The target is a chagasin-domain protein of the I42 proteinase inhibitor family, from Erwiniaceae. Its site consists largely of loops, with small contributions from strands and a helix. The binder is an antibody Fv, numbered sequentially along each chain. All structures and binding effects described here are computed, not measured.

Target: MNVIKTGLSLLLMAVIPPSFAAEKTKLPAQATAKVNAQFEVKLPSNPTTGYNWIVRQLPEQVALTGMDYAQSPDCKAGMVGCGGTTTLRFKALKAGTGKLIVQYARPWDALTNEAATINIHVAE

Starting Fv: VH: QVKLVQSGAEVKKPGASVKVSCKASGYTFTAYFIAWVRQAPGQGLEWIGEINNFNGGTNYAQKFQGRATMTADTSTSTVYMELSSLRSEDTAVYYCARFDPLIFYFDVWGQGTTVTVSS VL: DIQMTQSPSSLSASVGDRVTITCQASQDIDYYLNWYQQKPGKAPKLLIYYADDLQSGVPSRFSGSGSGTDYTFTISSLQPEDIATYYCQQGLSYPRTFGGGTKVEIK

A model of the two together, with the target as the first chain:
């Protein structure tokens, strides 16, 4: 992954343009909302590897109101190693732009600089 | 460098078993799955199954259920695949491949191990 | 199991030609569609993942597109070193399944 590689990646500023592939489930580069709106950021996840999303920096423009994991509906009974989606839920508090910094890591490992940045823009 | 190195070629008789190894290096072994994919002469690619190197969990294609057994040794970063009750149609090149359980692709492949089952 | 129908099974084209290969899944695979190149005697090599993302180090003449059940792989200008068999593969569901392959040759 450009940002998240090998259970890894810093979003090397570098190489990902700020645009998104619309309607795909890969990691978004940005999210937008209006003040007082609720909104979500969906992150691909597979906690069977011991890896989870960790919120390292929450921008002042939002409050984190929830974080939950749902296994893919395509996972059948008896399958092991199936993954799913982590949904971060927010309330937009004030207009402006800030950075949501998340890292896909094991909670017991020392954190590295391999984190993803999602630019949050809140409009009035 | 991310690398998968497999054990050497095998010649077996029908009814025997074969065990192929796949040694990983250059990455966090337990962050990924290892899958096994085979290719019979002149044929396409056939997924056998995969193993979660962190918890040892496995999934096998139905036709290999009960015949294929995969294990992971985290101390040596090595996965093994054993296929039992061999038949001539099991003659193939067997590949291990690193599977990203987040994005669902096989980004690094071993060099392949030729298994020949001669009747 | 999700069946992957890949077309054509083989093709011949001239250097510089645009080459297009299609892959149809028996059900929606939500962009979890990958493309691999395999040269004779070698392991497969990942070119495109998640429908349209180019793997690092892969030349930009290779591209992917599609959604739902229908996906396309394109070589914009065929080069001599592109002689290979190409495979699509779905990663969404167990068992992971591959298309039948497309053998690409130079005229």
């Amino acid at each position: 992954m450009n940002v998240i590689k090998t259970g890894l990646s810093l979003l090397l500023m570098a190489v990902i343009p700020p645009s998104f592939a619309a309607e795909k489930t890969k990691l978004p580069a940005q999210a937008t909302a209006k003040v007082n709106a609720q909104f979500e950021v969906k992150l691909p996840s597979n906690p069977t590897t011991g890896y989870n999303w960790i919120v390292r920096q929450l921008p002042e423009q939002v409050a984190l109101t929830g974080m939950d994991y749902a296994q893919s509906p395509d996972c059948k009974a008896g399958m092991v190693g199936c993954g799913g989606t982590t949904t971060l839920r927010f309330k937009a508090l004030k207009a402006g732009t800030g950075k949501l910094i998340v890292q896909y890591a094991r909670p017991w490992d020392a954190l590295t600089n391999e984190a993803a940045t999602i630019n949050i823009h809140v409009a009035e | 460098q991310v690398k998968l190195v497999q054990s050497g070629a095998e010649v077996k008789k029908p009814g025997a078993s074969v065990k192929v190894s796949c040694k990983a290096s250059g990455y966090t072994f337990t962050a990924y799955f290892i899958a096994w994919v085979r290719q019979a002469p002149g044929q396409g690619l056939e997924w056998i199954g995969e193993i979660n190197n962190f918890n040892g969990g496995t999934n096998y294609a139905q036709k290999f259920q009960g015949r294929a057994t995969m294990t992971a040794d985290t101390s040596t970063s090595t996965v093994y695949m054993e296929l039992s009750s061999l038949r001539s149609e099991d003659t193939a090149v067997y590949y291990c491949a690193r599977f990203d359980p987040l994005i669902f692709y096989f980004d690094v492949w071993g060099q392949g191990t030729t298994v020949t089952v001669s009747s | 199991d999700i069946q992957m129908t890949q077309s054509p099974s083989s093709l011949s084209a001239s250097v510089g030609d645009r080459v297009t290969i299609t892959c149809q899944a028996s059900q929606d695979i939500d962009y979890y569609l990958n493309w691999y190149q395999q040269k004779p005697g070698k392991a497969p090599k990942l070119l495109i993942y998640y429908a349209d993302d180019l793997q690092s180090g892969v030349p930009s003449r290779f591209s992917g597109s599609g959604s739902g059940t229908d996906y396309t792989f394109t070589i914009s200008s065929l080069q001599p070193e592109d002689i290979a068999t190409y495979y699509c593969q779905q990663g969404l569901s167990y068992p992971r399944t591959f298309g039948g392959g497309t053998k690409v040759e130079i005229k």

Initially, the heavy-chain loops meet target Pro44 to Tyr51, Val80, Gly81, Tyr104, Arg106 and Trp108. The light-chain loops meet target Glu23 to Lys26, Asp74, Met79 and Val80. Each variant is built on, and compared with, the best design so far.

Heavy-chain p.Phe33Arg + p.Phe54Tyr ranks far worse. Phe33 originally rests on target Gly81, and Phe54 against target Thr49, Gly50, Arg106 and Trp108. The variant has no reliable placement, possibly because these surfaces suit plain aromatic rings better than added charge or polarity.

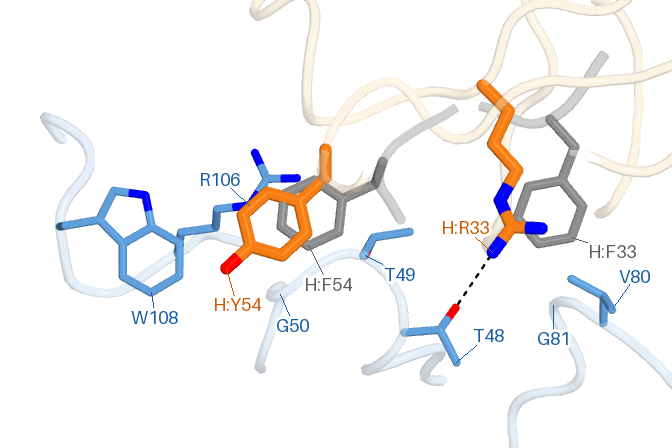
Heavy-chain p.Phe33Arg + p.Phe54Tyr near target Gly81, Arg106 and Trp108, with old side chains gray, new ones orange and target residues blue. Throughout, dashed lines are the polar contacts of just the one model drawn; the text goes by what most predictions agree on, which may be fewer bonds.

With heavy-chain p.Tyr32Ser + p.Phe33Tyr + p.Phe54Tyr, the modelled interface deteriorates sharply. Again the binding position is uncertain. Tyr32 has no lasting target contact to lose, though it may support its loop; alternatively, the added hydroxyls may fit poorly.

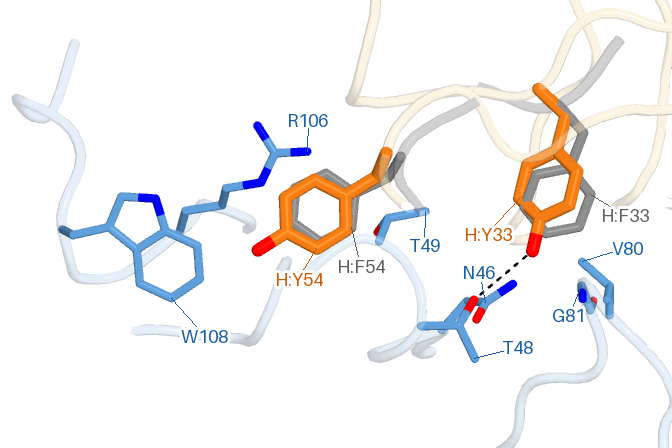
Heavy-chain p.Phe33Tyr + p.Phe54Tyr near target Thr49, Gly81 and Trp108.

Light-chain p.Leu92Lys + p.Ser93Gly is predicted to stabilize the complex. Like leucine, Lys92 lies against target Asp74, but it adds a salt bridge. Position 93 stays off the target, although glycine could relax the loop. Both swaps are carried forward, their contributions unseparated.

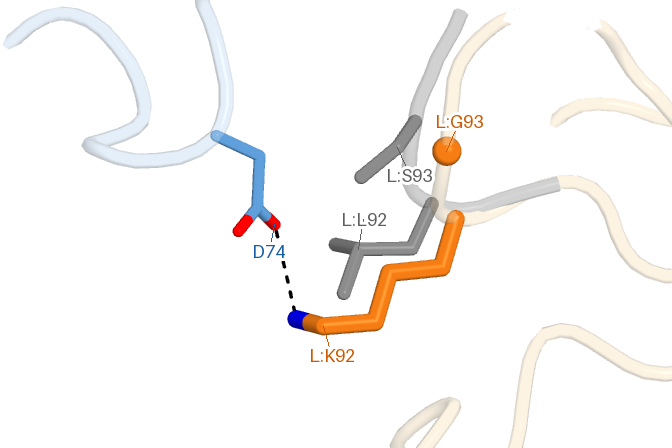
Light-chain p.Leu92Lys + p.Ser93Gly beside target Asp74.

The modelled interface improves with heavy-chain p.Ala31Ser + p.Phe106Ile + light-chain p.Tyr94Phe. Ser31 preserves alanine's contact with target Tyr51 and adds a hydrogen bond, a plausible source of the gain. Light-chain position 94 still touches target Met79, while heavy-chain position 106 has no consistent contact. All three swaps stay.

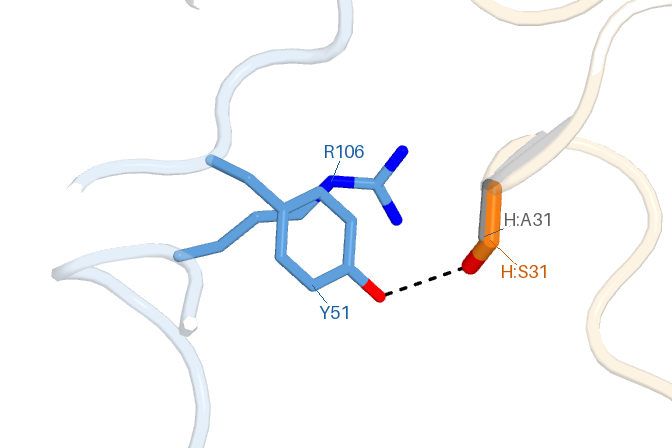
Heavy-chain p.Ala31Ser beside target Tyr51 and Arg106.

Heavy-chain p.Thr30Gly + p.Leu102Pro is predicted to destabilize the complex severely. Thr30 hydrogen-bonds to target Arg106, and Leu102 covers target Pro44, Ser45, Asn46 and Tyr104. Glycine removes a hydroxyl and proline constrains the backbone; either could explain why no dependable pose emerges.

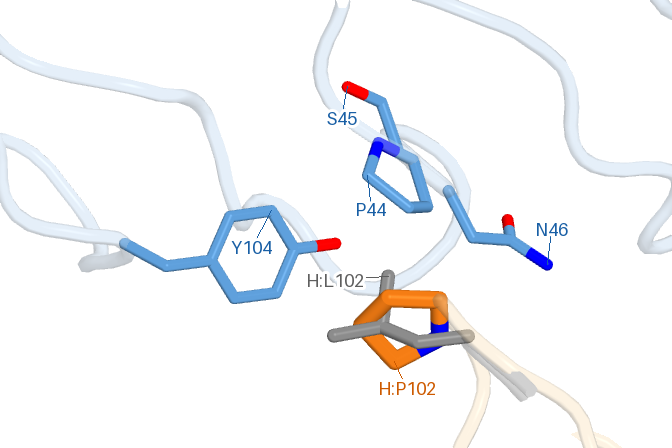
Heavy-chain p.Leu102Pro near target Pro44, Ser45, Asn46 and Tyr104.

Heavy-chain p.Phe54Tyr + light-chain p.Tyr31Phe + p.Arg96Met ranks worse. Tyr54 loses phenylalanine's contact with target Trp108. Phe31 reaches target Ala22 but gives up a hydrogen bond to the target Lys24 backbone. Met96 lacks arginine's glancing contact with target Met79, and heavy-chain Leu102 leaves target Pro44. Several small losses may be adding up.

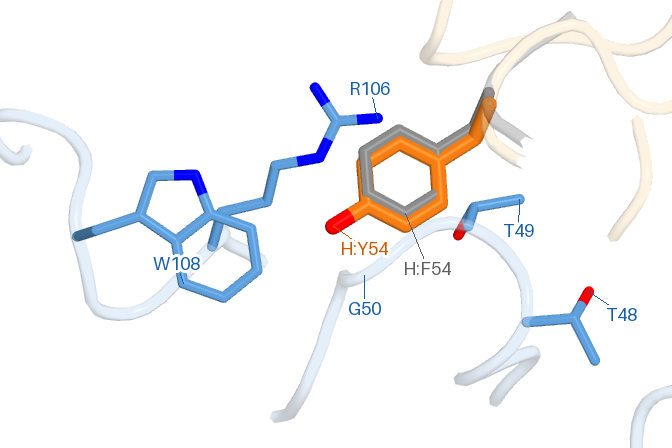
Heavy-chain p.Phe54Tyr among target Thr49, Gly50, Arg106 and Trp108.

Under heavy-chain p.Asn59Met + light-chain p.Tyr50Trp, the modelled interface deteriorates. Met59 trades a hydrogen bond to the target Val80 backbone for packing on target Met79 and Val80. Trp50 still covers target Lys24 to Lys26 but loses the bond to the Thr25 backbone. These exposed backbone groups seem to prefer well-placed polar partners over bulk.

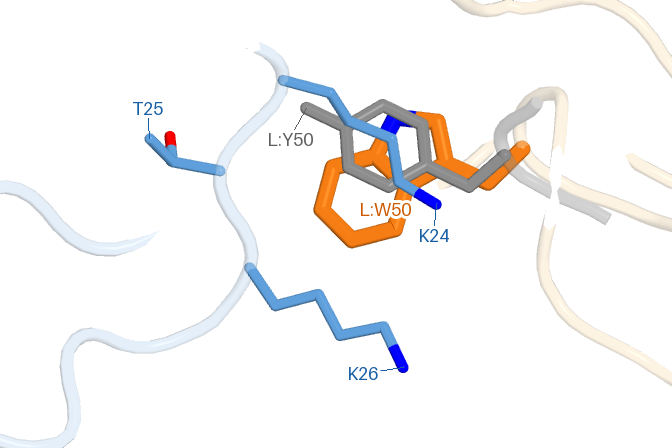
Light-chain p.Tyr50Trp against target Lys24, Thr25 and Lys26.

Heavy-chain p.Phe33Glu + p.Asn52Thr + p.Leu102Trp ranks much worse. The variant cannot be placed with confidence. It puts charge where a ring meets target Gly81, removes the amide that hydrogen-bonds to target Thr48, and enlarges the side chain facing target Tyr104. Any of these could be responsible.

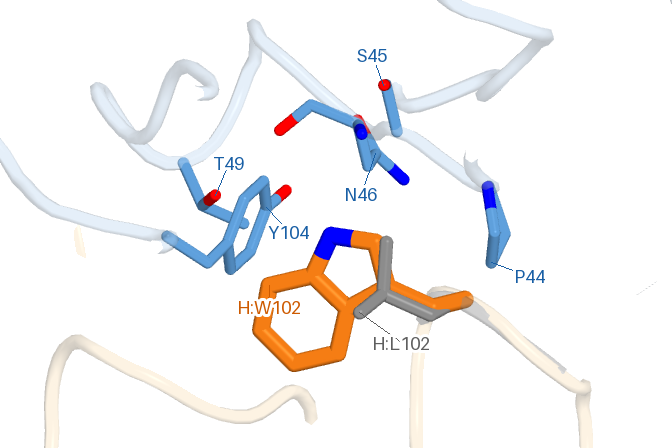
Heavy-chain p.Leu102Trp, overlaid on the earlier pose, near target Pro44 and Tyr104.

Light-chain p.Tyr31Val + p.Lys92Tyr is predicted to destabilize the complex. Valine loses tyrosine's hold on target Glu23 and Lys24, while Tyr92 touches target Asp74 without a salt bridge. The binder shifts: heavy-chain Pro101 gains target Thr49, but light-chain Tyr50 loses its bonds to target Lys24 and Thr25. The neighbouring tyrosines may secure this stretch together.

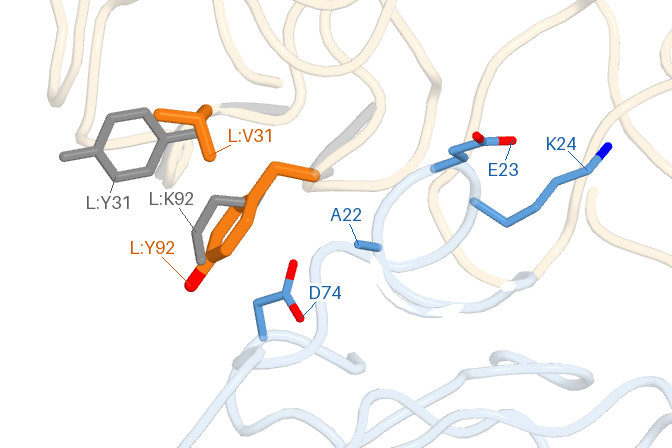
Light-chain p.Tyr31Val + p.Lys92Tyr near target Glu23, Lys24 and Asp74.

Heavy-chain p.Gly57Thr + light-chain p.Phe94Tyr ranks worse. Thr57 presses on target Val80, which glycine only grazes, and Tyr94 keeps the contact with target Met79. The pose moves, but these contacts do not explain the decline.

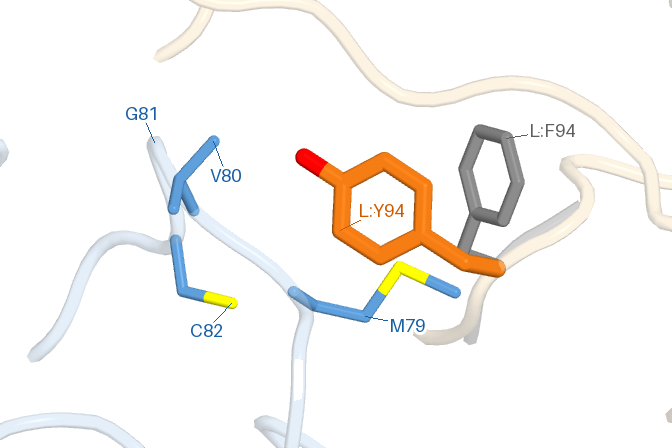
Light-chain p.Phe94Tyr near target Met79, Val80 and Gly81.

Heavy-chain p.Gly57Arg + light-chain p.Tyr31Phe leaves the ranking essentially unchanged and is not retained. Arg57 settles against target Val80, while Phe31 again exchanges its hydrogen bond for contact with target Ala22. Heavy-chain Pro101 gains target Thr49 as light-chain Tyr50 loses target Lys26. The hydroxyl at position 31 may be dispensable, or its loss may be offset.

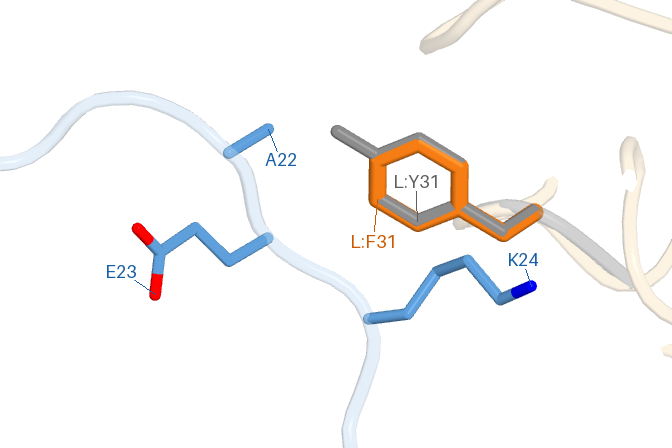
Light-chain p.Tyr31Phe near target Ala22, Glu23 and Lys24, with the old binder overlaid on the new pose.

For heavy-chain p.Leu102His + light-chain p.Asp53Tyr + p.Phe94Arg, the modelled interface deteriorates greatly. No trustworthy pose is found. The swaps bring polar groups to the nonpolar contacts at target Tyr104 and Met79, and remove the carboxylate pairing with target Lys24 and Lys26, so several causes are plausible.

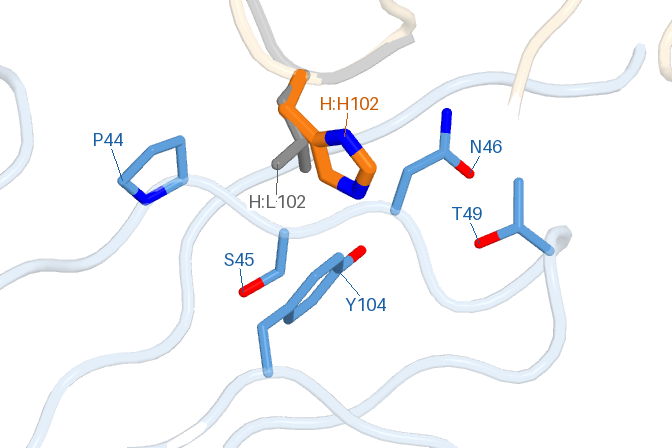
Heavy-chain p.Leu102His, overlaid on the earlier pose, near target Pro44 and Tyr104.

Heavy-chain p.Phe33Ala + light-chain p.Tyr50Phe + p.Phe94Asp ranks far worse. Ala33 no longer reaches target Gly81, and Asp94 sets a charge against target Met79. In a shifted pose, Phe50 touches target Leu8 instead of Lys24 to Lys26, and light-chain Asp53 loses its salt bridge to target Lys24. The missing Tyr50 hydroxyl may help release that stretch.

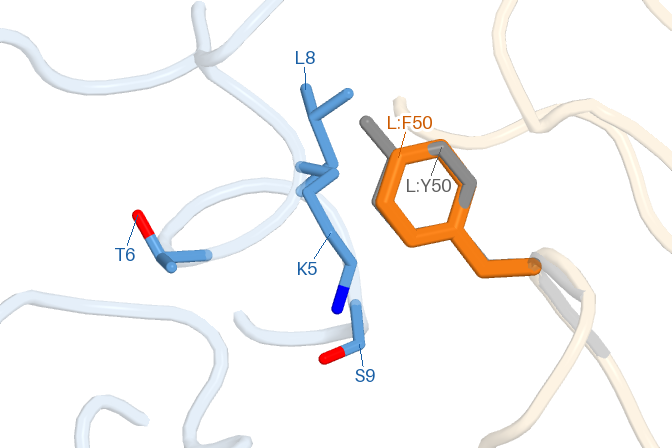
Light-chain p.Tyr50Phe near target Leu8, with the old binder overlaid on the new pose.

Heavy-chain p.Leu102Gly + light-chain p.Tyr31Arg is predicted to destabilize the complex substantially. Its docking is unresolved. Glycine offers no side chain to cover target Pro44 and Tyr104, and arginine replaces a ring with positive charge beside target Lys24; both are plausibly costly.

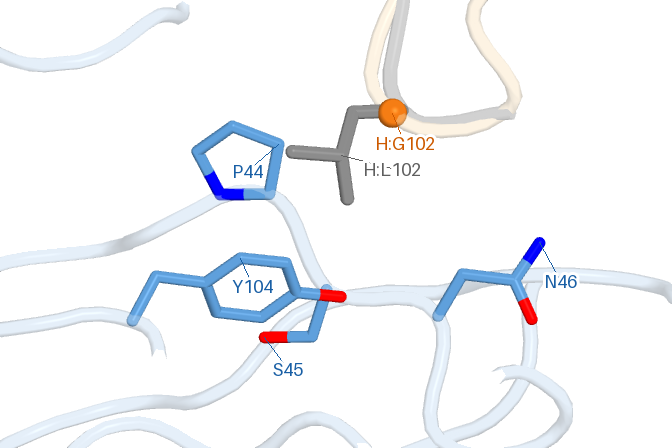
Heavy-chain p.Leu102Gly, overlaid on the earlier pose, near target Pro44 and Tyr104.

Heavy-chain p.Ile34Ser + p.Thr58Ile ranks better, and both swaps are kept. Position 34 remains off the target, and position 58 still only brushes target Val80. Elsewhere, heavy-chain Pro101 gains target Thr49 and light-chain Tyr31 gains target Ala22, while heavy-chain Leu102 loses target Pro44. The benefit may be indirect, through loop positioning.

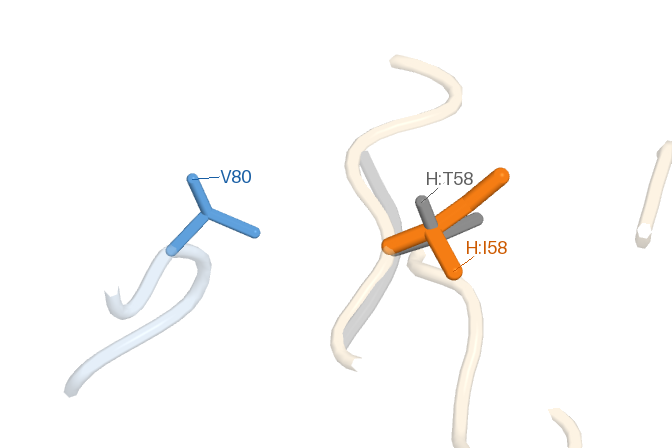
Heavy-chain p.Thr58Ile beside target Val80.

Heavy-chain p.Leu102Met + light-chain p.Lys92Leu is predicted to stabilize the complex, and both swaps are adopted. Met102 gives up target Ser45 and Asn46, keeps Tyr104 and recovers Pro44, which heavy-chain Ile103 now also touches. A flexible hydrophobic side chain may fit this patch well. Leu92 still meets target Asp74, so the lost salt bridge appears nonessential.

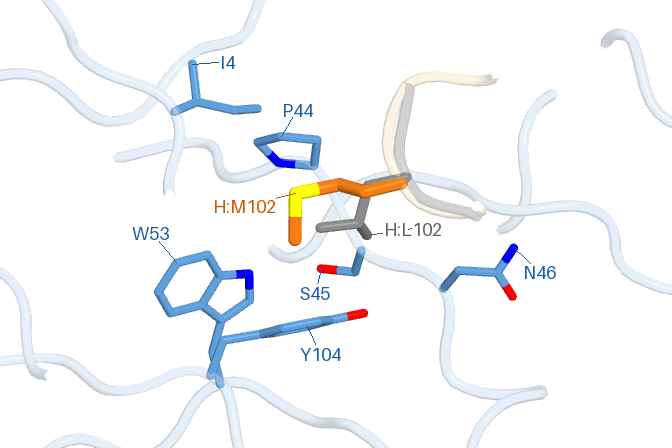
Heavy-chain p.Leu102Met near target Pro44, Trp53 and Tyr104.

This variant is the best overall, ranking far better than the start with a confidently predicted interface. It carries heavy-chain p.Ala31Ser + p.Ile34Ser + p.Thr58Ile + p.Leu102Met + p.Phe106Ile and light-chain p.Ser93Gly + p.Tyr94Phe.

Final Fv: VH: QVKLVQSGAEVKKPGASVKVSCKASGYTFTSYFSAWVRQAPGQGLEWIGEINNFNGGINYAQKFQGRATMTADTSTSTVYMELSSLRSEDTAVYYCARFDPMIFYIDVWGQGTTVTVSS VL: DIQMTQSPSSLSASVGDRVTITCQASQDIDYYLNWYQQKPGKAPKLLIYYADDLQSGVPSRFSGSGSGTDYTFTISSLQPEDIATYYCQQGLGFPRTFGGGTKVEIK

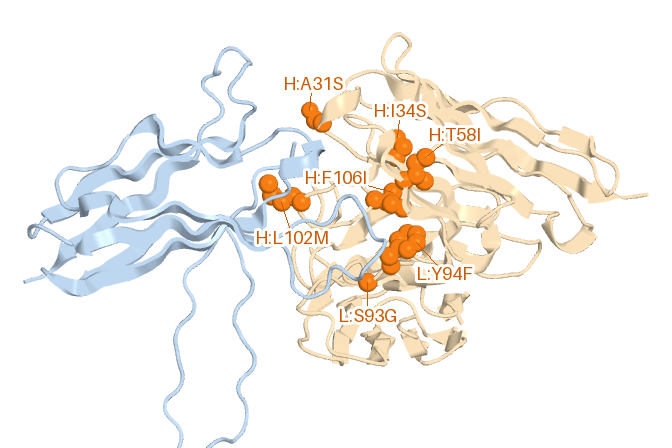
The final complex, with the target pale blue, the binder pale orange and side chains that differ from the start as orange spheres.

Because the swaps come in groups, preferences at individual positions remain inferences. On the heavy chain, the predictions favor phenylalanine at 33, over target Thr49 and Gly81, and at 54, against target Arg106 and Trp108. Position 102 suits methionine or leucine facing target Pro44 and Tyr104. Around these sit small hydrogen-bonding residues: Thr30 for target Arg106, Ser31 for target Tyr51, Asn52 for target Thr48 and Asn59 for target Val80. Pro101 bonds through its backbone to target Asn46.

On the light chain, the predictions favor an aromatic ring at 31 and tyrosine at 50 along target Ala22 to Thr25, aspartates at 52 and 53 for target Lys24, and phenylalanine at 94 on target Met79. Position 92 accepts leucine or lysine beside target Asp74.

They argue against replacing heavy-chain Phe33 or Phe54, putting glycine, proline, histidine or tryptophan at heavy-chain 102, introducing charge at light-chain 94, or sacrificing the backbone hydrogen bonds made by heavy-chain Asn59 and light-chain Tyr50.